Designing a nanobody against RraB

Our target was the bacterial ribonuclease E inhibitor RraB: MQTAAADTDLLETLDGQGDDFSVPRDVDFLMRAPSHEKATVAAGFINDHQYGVATTQKLNGEHTVSVTIHMAIQQHVVLSVSGFMECVASLFGLDYDGWGCTAQKHQP

The starting nanobody, numbered sequentially rather than by an antibody scheme, was: QVQLVESGGGLVQPRGSLRLSCAASGFIGSFNYMSWYRQAPGKEREMVSTIRGRSGSTNYSDSVKGRFTISRDNAKNTVYLHMNSLKPEDTAVYYCNAIWANMEPWGQGTQVTVSS

Here is the predicted structure of the unmutated complex.
């Protein structure tokens, strides 16, 4: 429930900026890992099953996994993918931090 | 394009309060981190406070602990720095920063001046 509400808040913000949700864009789903090993295992799972393109980084002393999918952000689509990523994070002992992307404005 | 715009700076008396705002446009999301930094004249830019993800923990430099509070309003895509018990040594330009994957946008800064 908290993830779905937070995702809805993000969609409301993008809509207020004039975003066209139907335009595919790179969407990043963010996770924090307690160790490099756990980040690598989770990223490997994502990449091996082609659920997206996962990269690992160390940012501000913390290990992160960023999963990128090129997709539209209609509500039911992004909520489904976000929920899946939260489940994956939980299974591998990571914390799910939500998703983000650049706004895609309507062309004149 | 992703932009961060700070506001809320100004001149304030010692022991006064200010609230800084940092609004993001062109990008909406759960940045890995959103942070406030500050730079006083002749000094290096220093971290003031950081908030992780959309529901993550907060962190503060020792010099501001107990006086400053970082918070986030997801509906407005805005992060705030609530500054209380201000001191002359808090005088600086305050910058908003975010980290998202490989990107690290910065705001232009807002001046905070605490009169002595």
């Amino acid at each position: 429930m908290q993830t779905a509400a937070a995702d809805t808040d993000l969609l409301e913000t993008l809509d207020g900026q004039g975003d066209d949700f139907s335009v595919p864009r790179d969407v990043d789903f963010l996770m924090r890992a307690p160790s490099h090993e756990k980040a690598t295992v989770a990223a490997g799972f994502i990449n091996d099953h082609q659920y997206g393109v996962a990269t690992t980084q160390k940012l501000n002393g913390e290990h992160t996994v960023s999963v990128t999918i090129h997709m539209a952000i209609q509500q039911h689509v992004v909520l489904s993918v976000s929920g899946f990523m939260e489940c994956v994070a939980s299974l591998f002992g990571l914390d799910y931090d939500g998703w983000g992307c650049t706004a895609q404005k309507h062309q004149p | 394009q992703v932009q961060l715009v700070e506001s809320g700076g100004g001149l304030v008396q010692p022991r006064g309060s200010l609230r800084l705002s940092c609004a993001a446009s062109g990008f909406i999301g759960s940045f890995n981190y959103m942070s406030w930094y500050r730079q006083a004249p002749g000094k290096e830019r220093e971290m003031v406070s950081t908030i992780r993800g959309r529901s993550g923990s907060t962190n503060y430099s020792d010099s501001v602990k107990g006086r400053f509070t970082i918070s986030r309003d997801n509906a407005k895509n805005t992060v705030y720095l609530h500054m209380n018990s201000l001191k002359p040594e808090d005088t600086a330009v305050y910058y908003c920063n975010a980290i998202w994957a490989n990107m690290e946008p910065w705001g232009q800064g807002t001046q905070v001046t605490v009169s002595s």

All structures and binding effects here were computed predictions, not measurements.

We began with I28M/R54D, and compared with the starting design, this binder lost predicted affinity. Its I28 had rested against the target's T13, L14 and Q17, and its R54 had formed a salt bridge with the target's D7. An aspartate might repel D7, but the mutant could not be placed reliably, and either mutation could have been responsible.

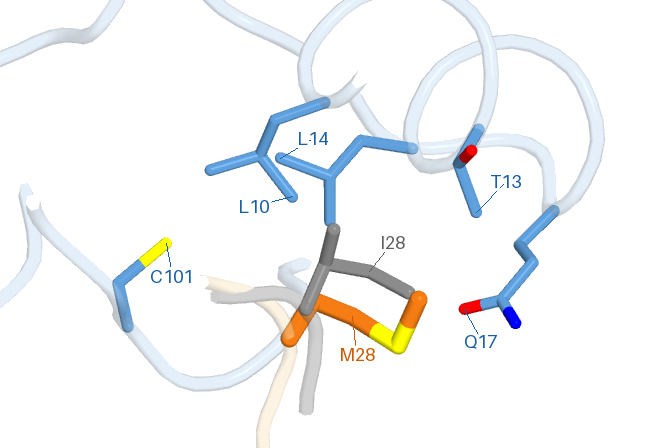
I28M near the target's T13, L14 and Q17, with the old side chain gray, the new one orange and target residues blue. Here and below, any dashes link polar atoms that lie close in one sampled model; the text follows the consensus of the predictions, so the two can differ.

By the model's reckoning, the next variant, F27S/R54L, was a far weaker binder than the starting design. Serine removed a ring that had lain against the target's G100 and C101, and leucine removed the charge that had paired with its D7. Both losses plausibly mattered, though again no dependable pose emerged.

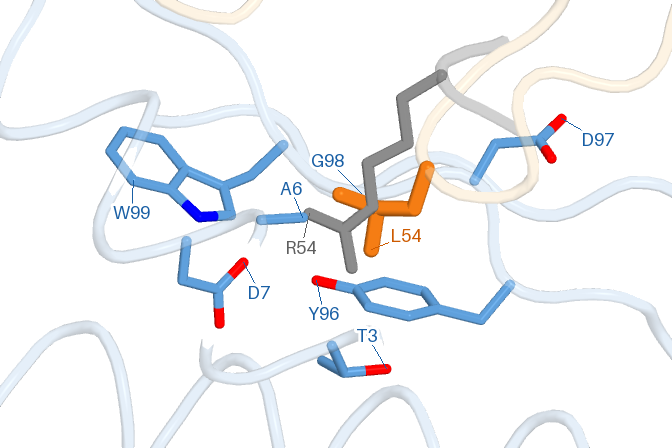
R54L beside the target's A6, D7 and G98.

Predicted affinity after N32Y stood far above that of the starting design. The asparagine had touched only the target's L30. Tyrosine kept that contact, reached the target's L59, T64 and D97, and hydrogen-bonded to its E62. The ring probably covered nonpolar surface that the shorter side chain could not reach. Meanwhile, the binder's I28 traded the target's T13 and Q17 for D19, I73 and W99. N32Y was carried forward.

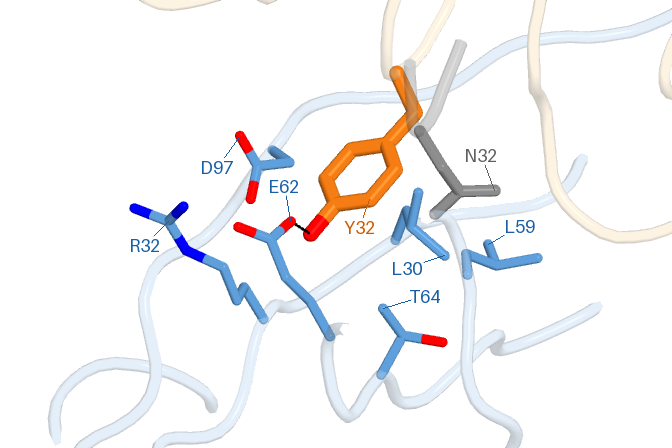
N32Y among the target's L30, L59, E62, T64 and D97.

For Y33F/R54Y, the predicted verdict was better binding than the best design so far. Phenylalanine stayed against the target's N60 but let go of its E62, which formed a salt bridge with the binder's R52. At binder position 54, tyrosine gave up the target's T3 and D7, lay along Y96, D97 and G98, and hydrogen-bonded to E86. A ring with a polar tip seemed to suit that patch, although the credit could not be divided. Both mutations were kept.

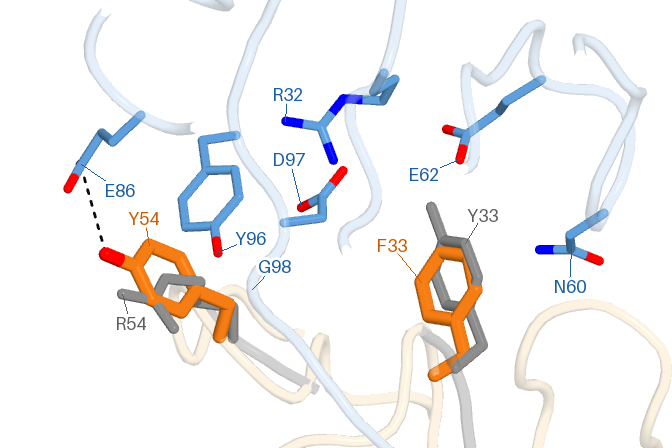
Y33F/R54Y with the target's N60, E62, E86, Y96 and D97.

The S55D variant's modelled binding fell short of this new best. The binder's serine had made no lasting contact, and aspartate only grazed the target's R32. An acid near an arginine sounds attractive, but no salt bridge appeared, and the contacts did not explain the loss.

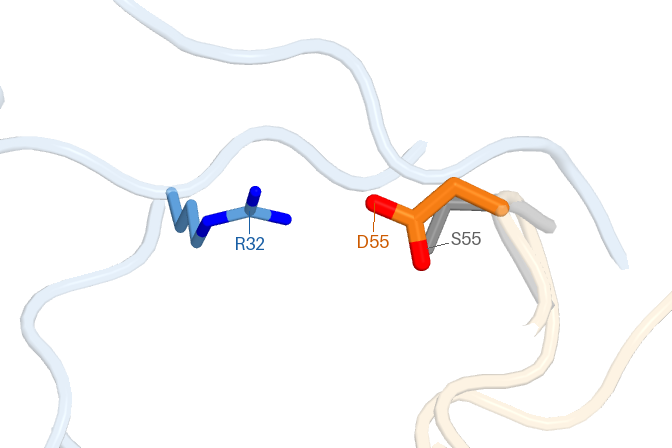
S55D near the target's R32.

Compared with the best design so far, the binder carrying G26Y/R52E showed a large loss of predicted affinity. The glycine's backbone had hydrogen-bonded to the target's Q17 and A103. In a shifted pose, tyrosine bonded instead to the target's D28 and the backbone of G100. Reversing the charge at binder position 52 removed the salt bridge to the target's E62 and left the new glutamate without a steady partner. The new bonds apparently could not repay those losses.

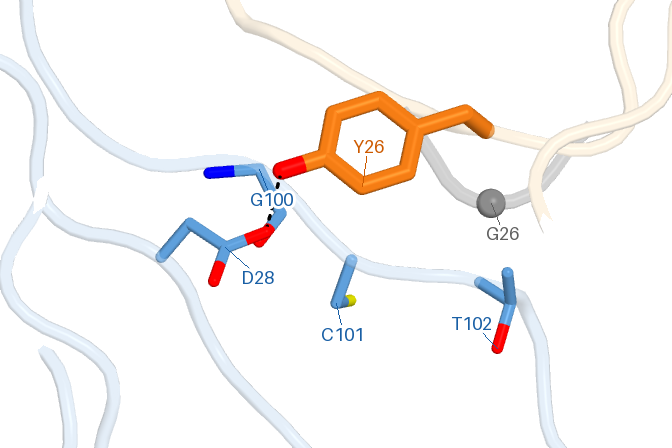
G26Y with the target's D28, G100 and C101, the old binder overlaid on the new pose.

The model rated F27L/Y54K a much weaker binder than the best design so far. Leucine merely brushed the target's C101, where phenylalanine had covered both G100 and C101. Lysine reached the backbone of the target's Y96 but lost the bond to E86. The pose moved, and the binder's I28 left the target's I73, W99 and A103. Flat rings may have fitted these stretches of strand better than branched or flexible chains.

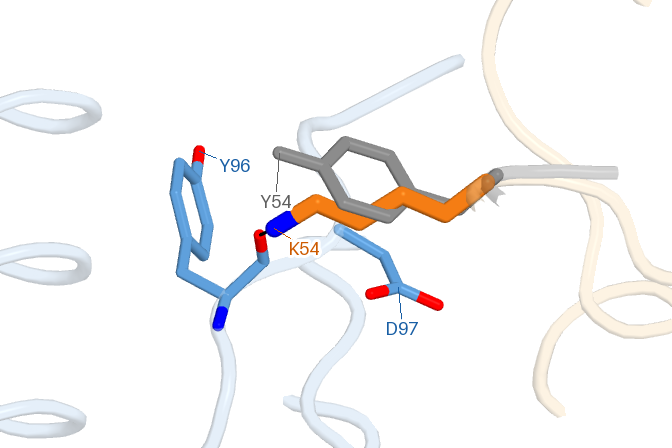
Y54K beside the target's Y96 and D97, the old binder overlaid on the new pose.

After I28L/Y54N, computed affinity stood far below that of the best design so far. Leucine kept the backbone bond to the target's C101 but exchanged I73 and W99 for L14 and T102, so even moving a methyl branch may have mattered. Asparagine bonded to the target's D97, without tyrosine's reach to E86, Y96 and G98. Either change could have caused the drop.

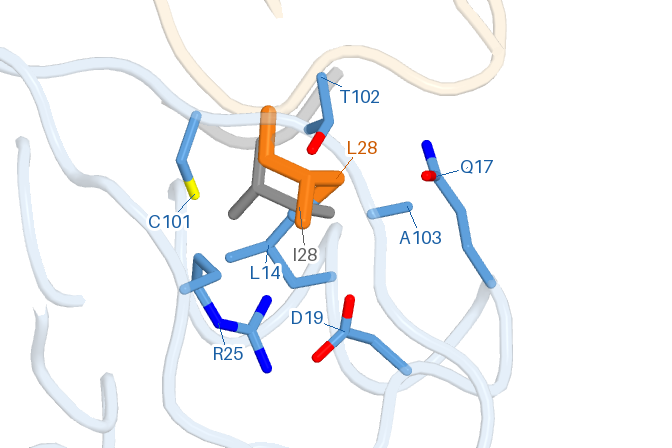
I28L among the target's L14, D19, C101, T102 and A103.

For W100Y, the prediction was worse binding than the best design so far. The binder's tryptophan had hydrogen-bonded to the target's D28 and lain against L30, W99 and G100. Tyrosine bonded to the backbones of the target's D28 and G100 but no longer touched W99. This surface seemed to prefer the broader ring.

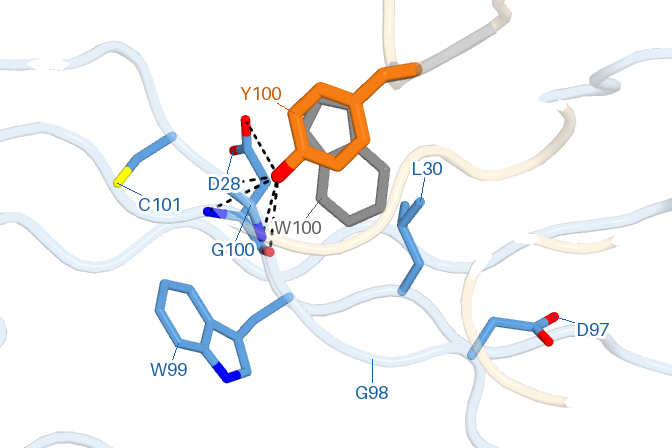
W100Y with the target's D28, L30, W99 and G100.

The G26L variant's predicted binding lagged far behind the best design so far. Leucine retained the backbone bond to the target's A103, lost the one to Q17, and added no packing of its own. Despite gains elsewhere, the binder's I28 again came off the target's I73, W99 and A103. Glycine probably allowed a loop shape that bulkier residues disturbed.

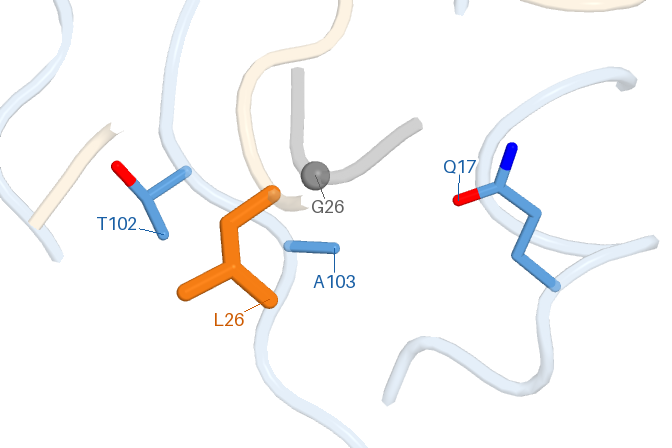
G26L near the target's Q17, T102 and A103.

Against the best design so far, F33D/N102S showed a steep fall in computed affinity. The binder's F33 had leaned on the target's N60, while its N102 had had no regular partner. An aspartate near the target's acidic E62 might have been unfavorable, but with no trustworthy pose, that remained a guess.

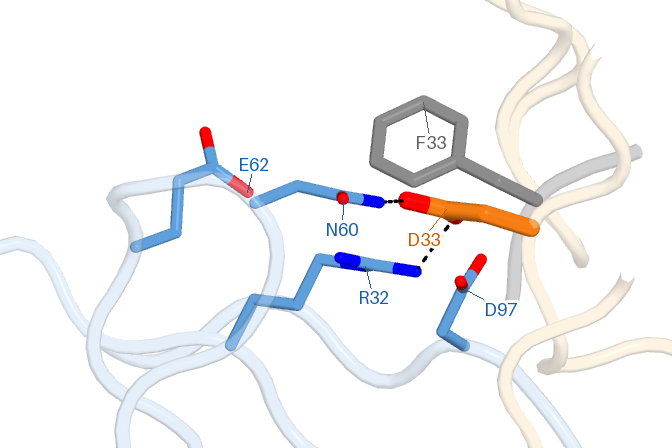
F33D with the target's R32, N60, E62 and D97.

By the model's estimate, I99L was about as good a binder as the best design so far. Leucine held on to the target's L59 and dropped the contact with N60, suggesting that either hydrophobic side chain could serve here. Isoleucine stayed.

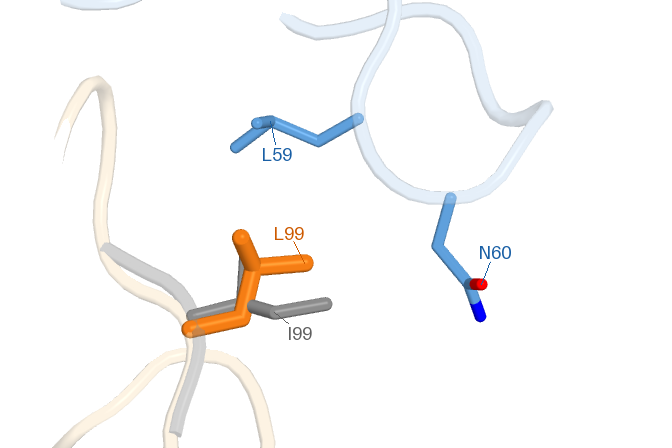
I99L beside the target's L59 and N60.

Expected affinity after F27H/R52T lay far below that of the best design so far. Histidine made the ring that had faced the target's G100 and C101 smaller and more polar, and threonine could not reproduce the salt bridge to its E62. These were only possible causes, because the mutant's placement was uncertain.

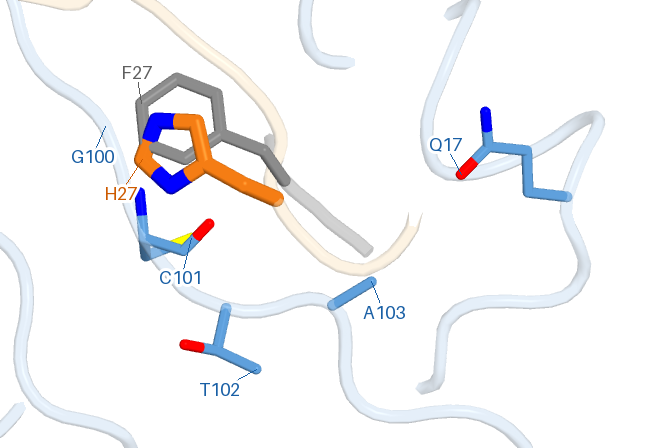
F27H near the target's Q17, G100 and C101.

For F27Y/G29S, the model's call was much worse binding than the best design so far. Tyrosine preserved the packing against the target's G100 and C101 and added hydrogen bonds to its D28 and the G100 backbone. Serine, like the glycine before it, only skimmed the target. Yet the binder's I28 lost the target's I73, W99 and A103, which may have outweighed the extra bonds.

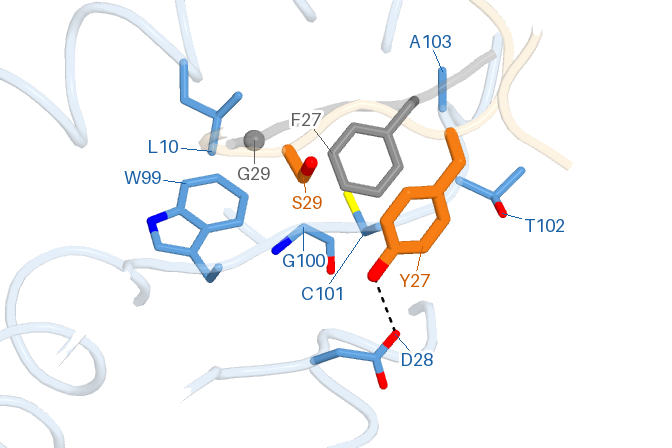
F27Y/G29S with the target's L10, D28, W99, G100 and C101.

In the next step, G29Y greatly underperformed the best design so far in predicted binding. Glycine had scarcely met the target's W99 and G100, whereas tyrosine reached L10, T13, L14, Q17 and A103. But the pose changed, pulling the binder's F27 off the target's G100 and C101 and breaking the backbone bond between binder G26 and target A103. One residue apparently gained at its neighbors' expense.

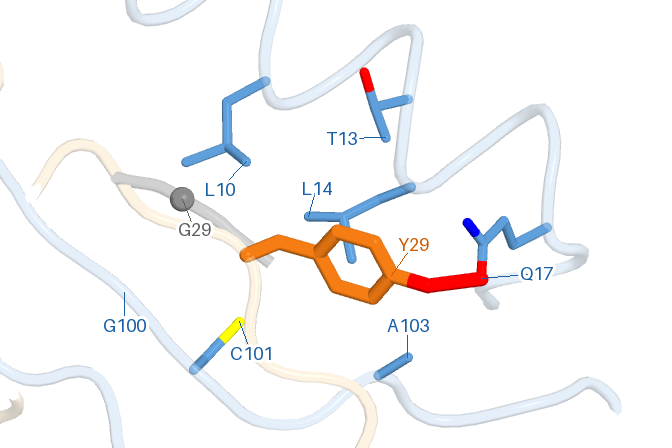
G29Y among the target's L10, T13, L14, Q17 and A103.

Compared with the best design so far, the binder carrying F33L/N102K gained predicted affinity. Leucine touched the target's N60, just as phenylalanine had. Lysine replaced an unengaged asparagine and formed a salt bridge with the target's D28, already a partner of the binder's W100. That charge pair was a plausible contributor, though neither mutation was tested alone. Both were kept.

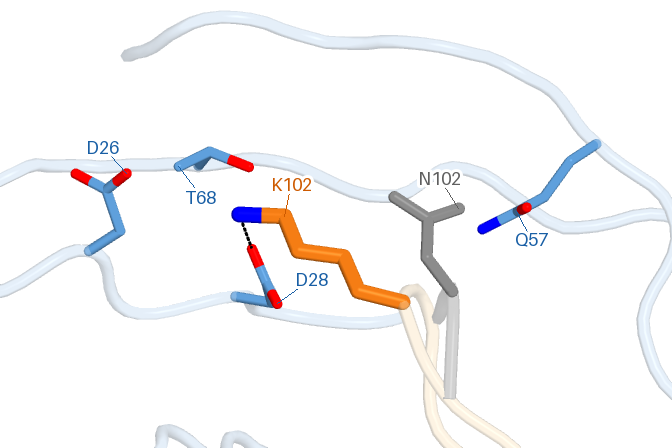
N102K with the target's D26, D28, Q57 and T68.

The best design overall carried N32Y/Y33L/R54Y/N102K. Its interface was confidently modelled, and it was predicted to bind far better than the start.

Its sequence was: QVQLVESGGGLVQPRGSLRLSCAASGFIGSFYLMSWYRQAPGKEREMVSTIRGYSGSTNYSDSVKGRFTISRDNAKNTVYLHMNSLKPEDTAVYYCNAIWAKMEPWGQGTQVTVSS

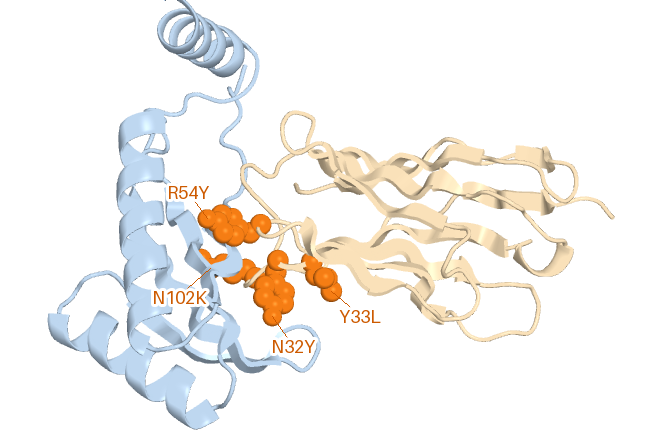
The whole final complex, with the target pale blue, the binder pale orange and side chains that differ from the start as orange spheres.

So what did this target want? The predictions favored a CDR1 loop whose G26, I28 and S30 made backbone hydrogen bonds to the target's A103, C101 and W99. They favored glycine at binder positions 26 and 29, and probably phenylalanine at 27 and isoleucine at 28, although those two were only changed alongside other residues. The clearest single gain was tyrosine at binder position 32, spanning the target's L30 and L59 and bonding to E62.

Around that core, the predictions favored tryptophan at binder position 100, with either isoleucine or leucine at 99. Paired mutations also pointed to a tyrosine at 54 reaching the target's E86, a nonpolar residue at 33, and positive charges at 52 and 102 facing the target's E62 and D28.

The things to avoid were bulk at the two glycines, changes that drew the binder's I28 away from the target's I73 and W99, and new acidic residues at binder positions 33, 52, 54 or 55, each of which appeared only in a variant predicted to bind more weakly.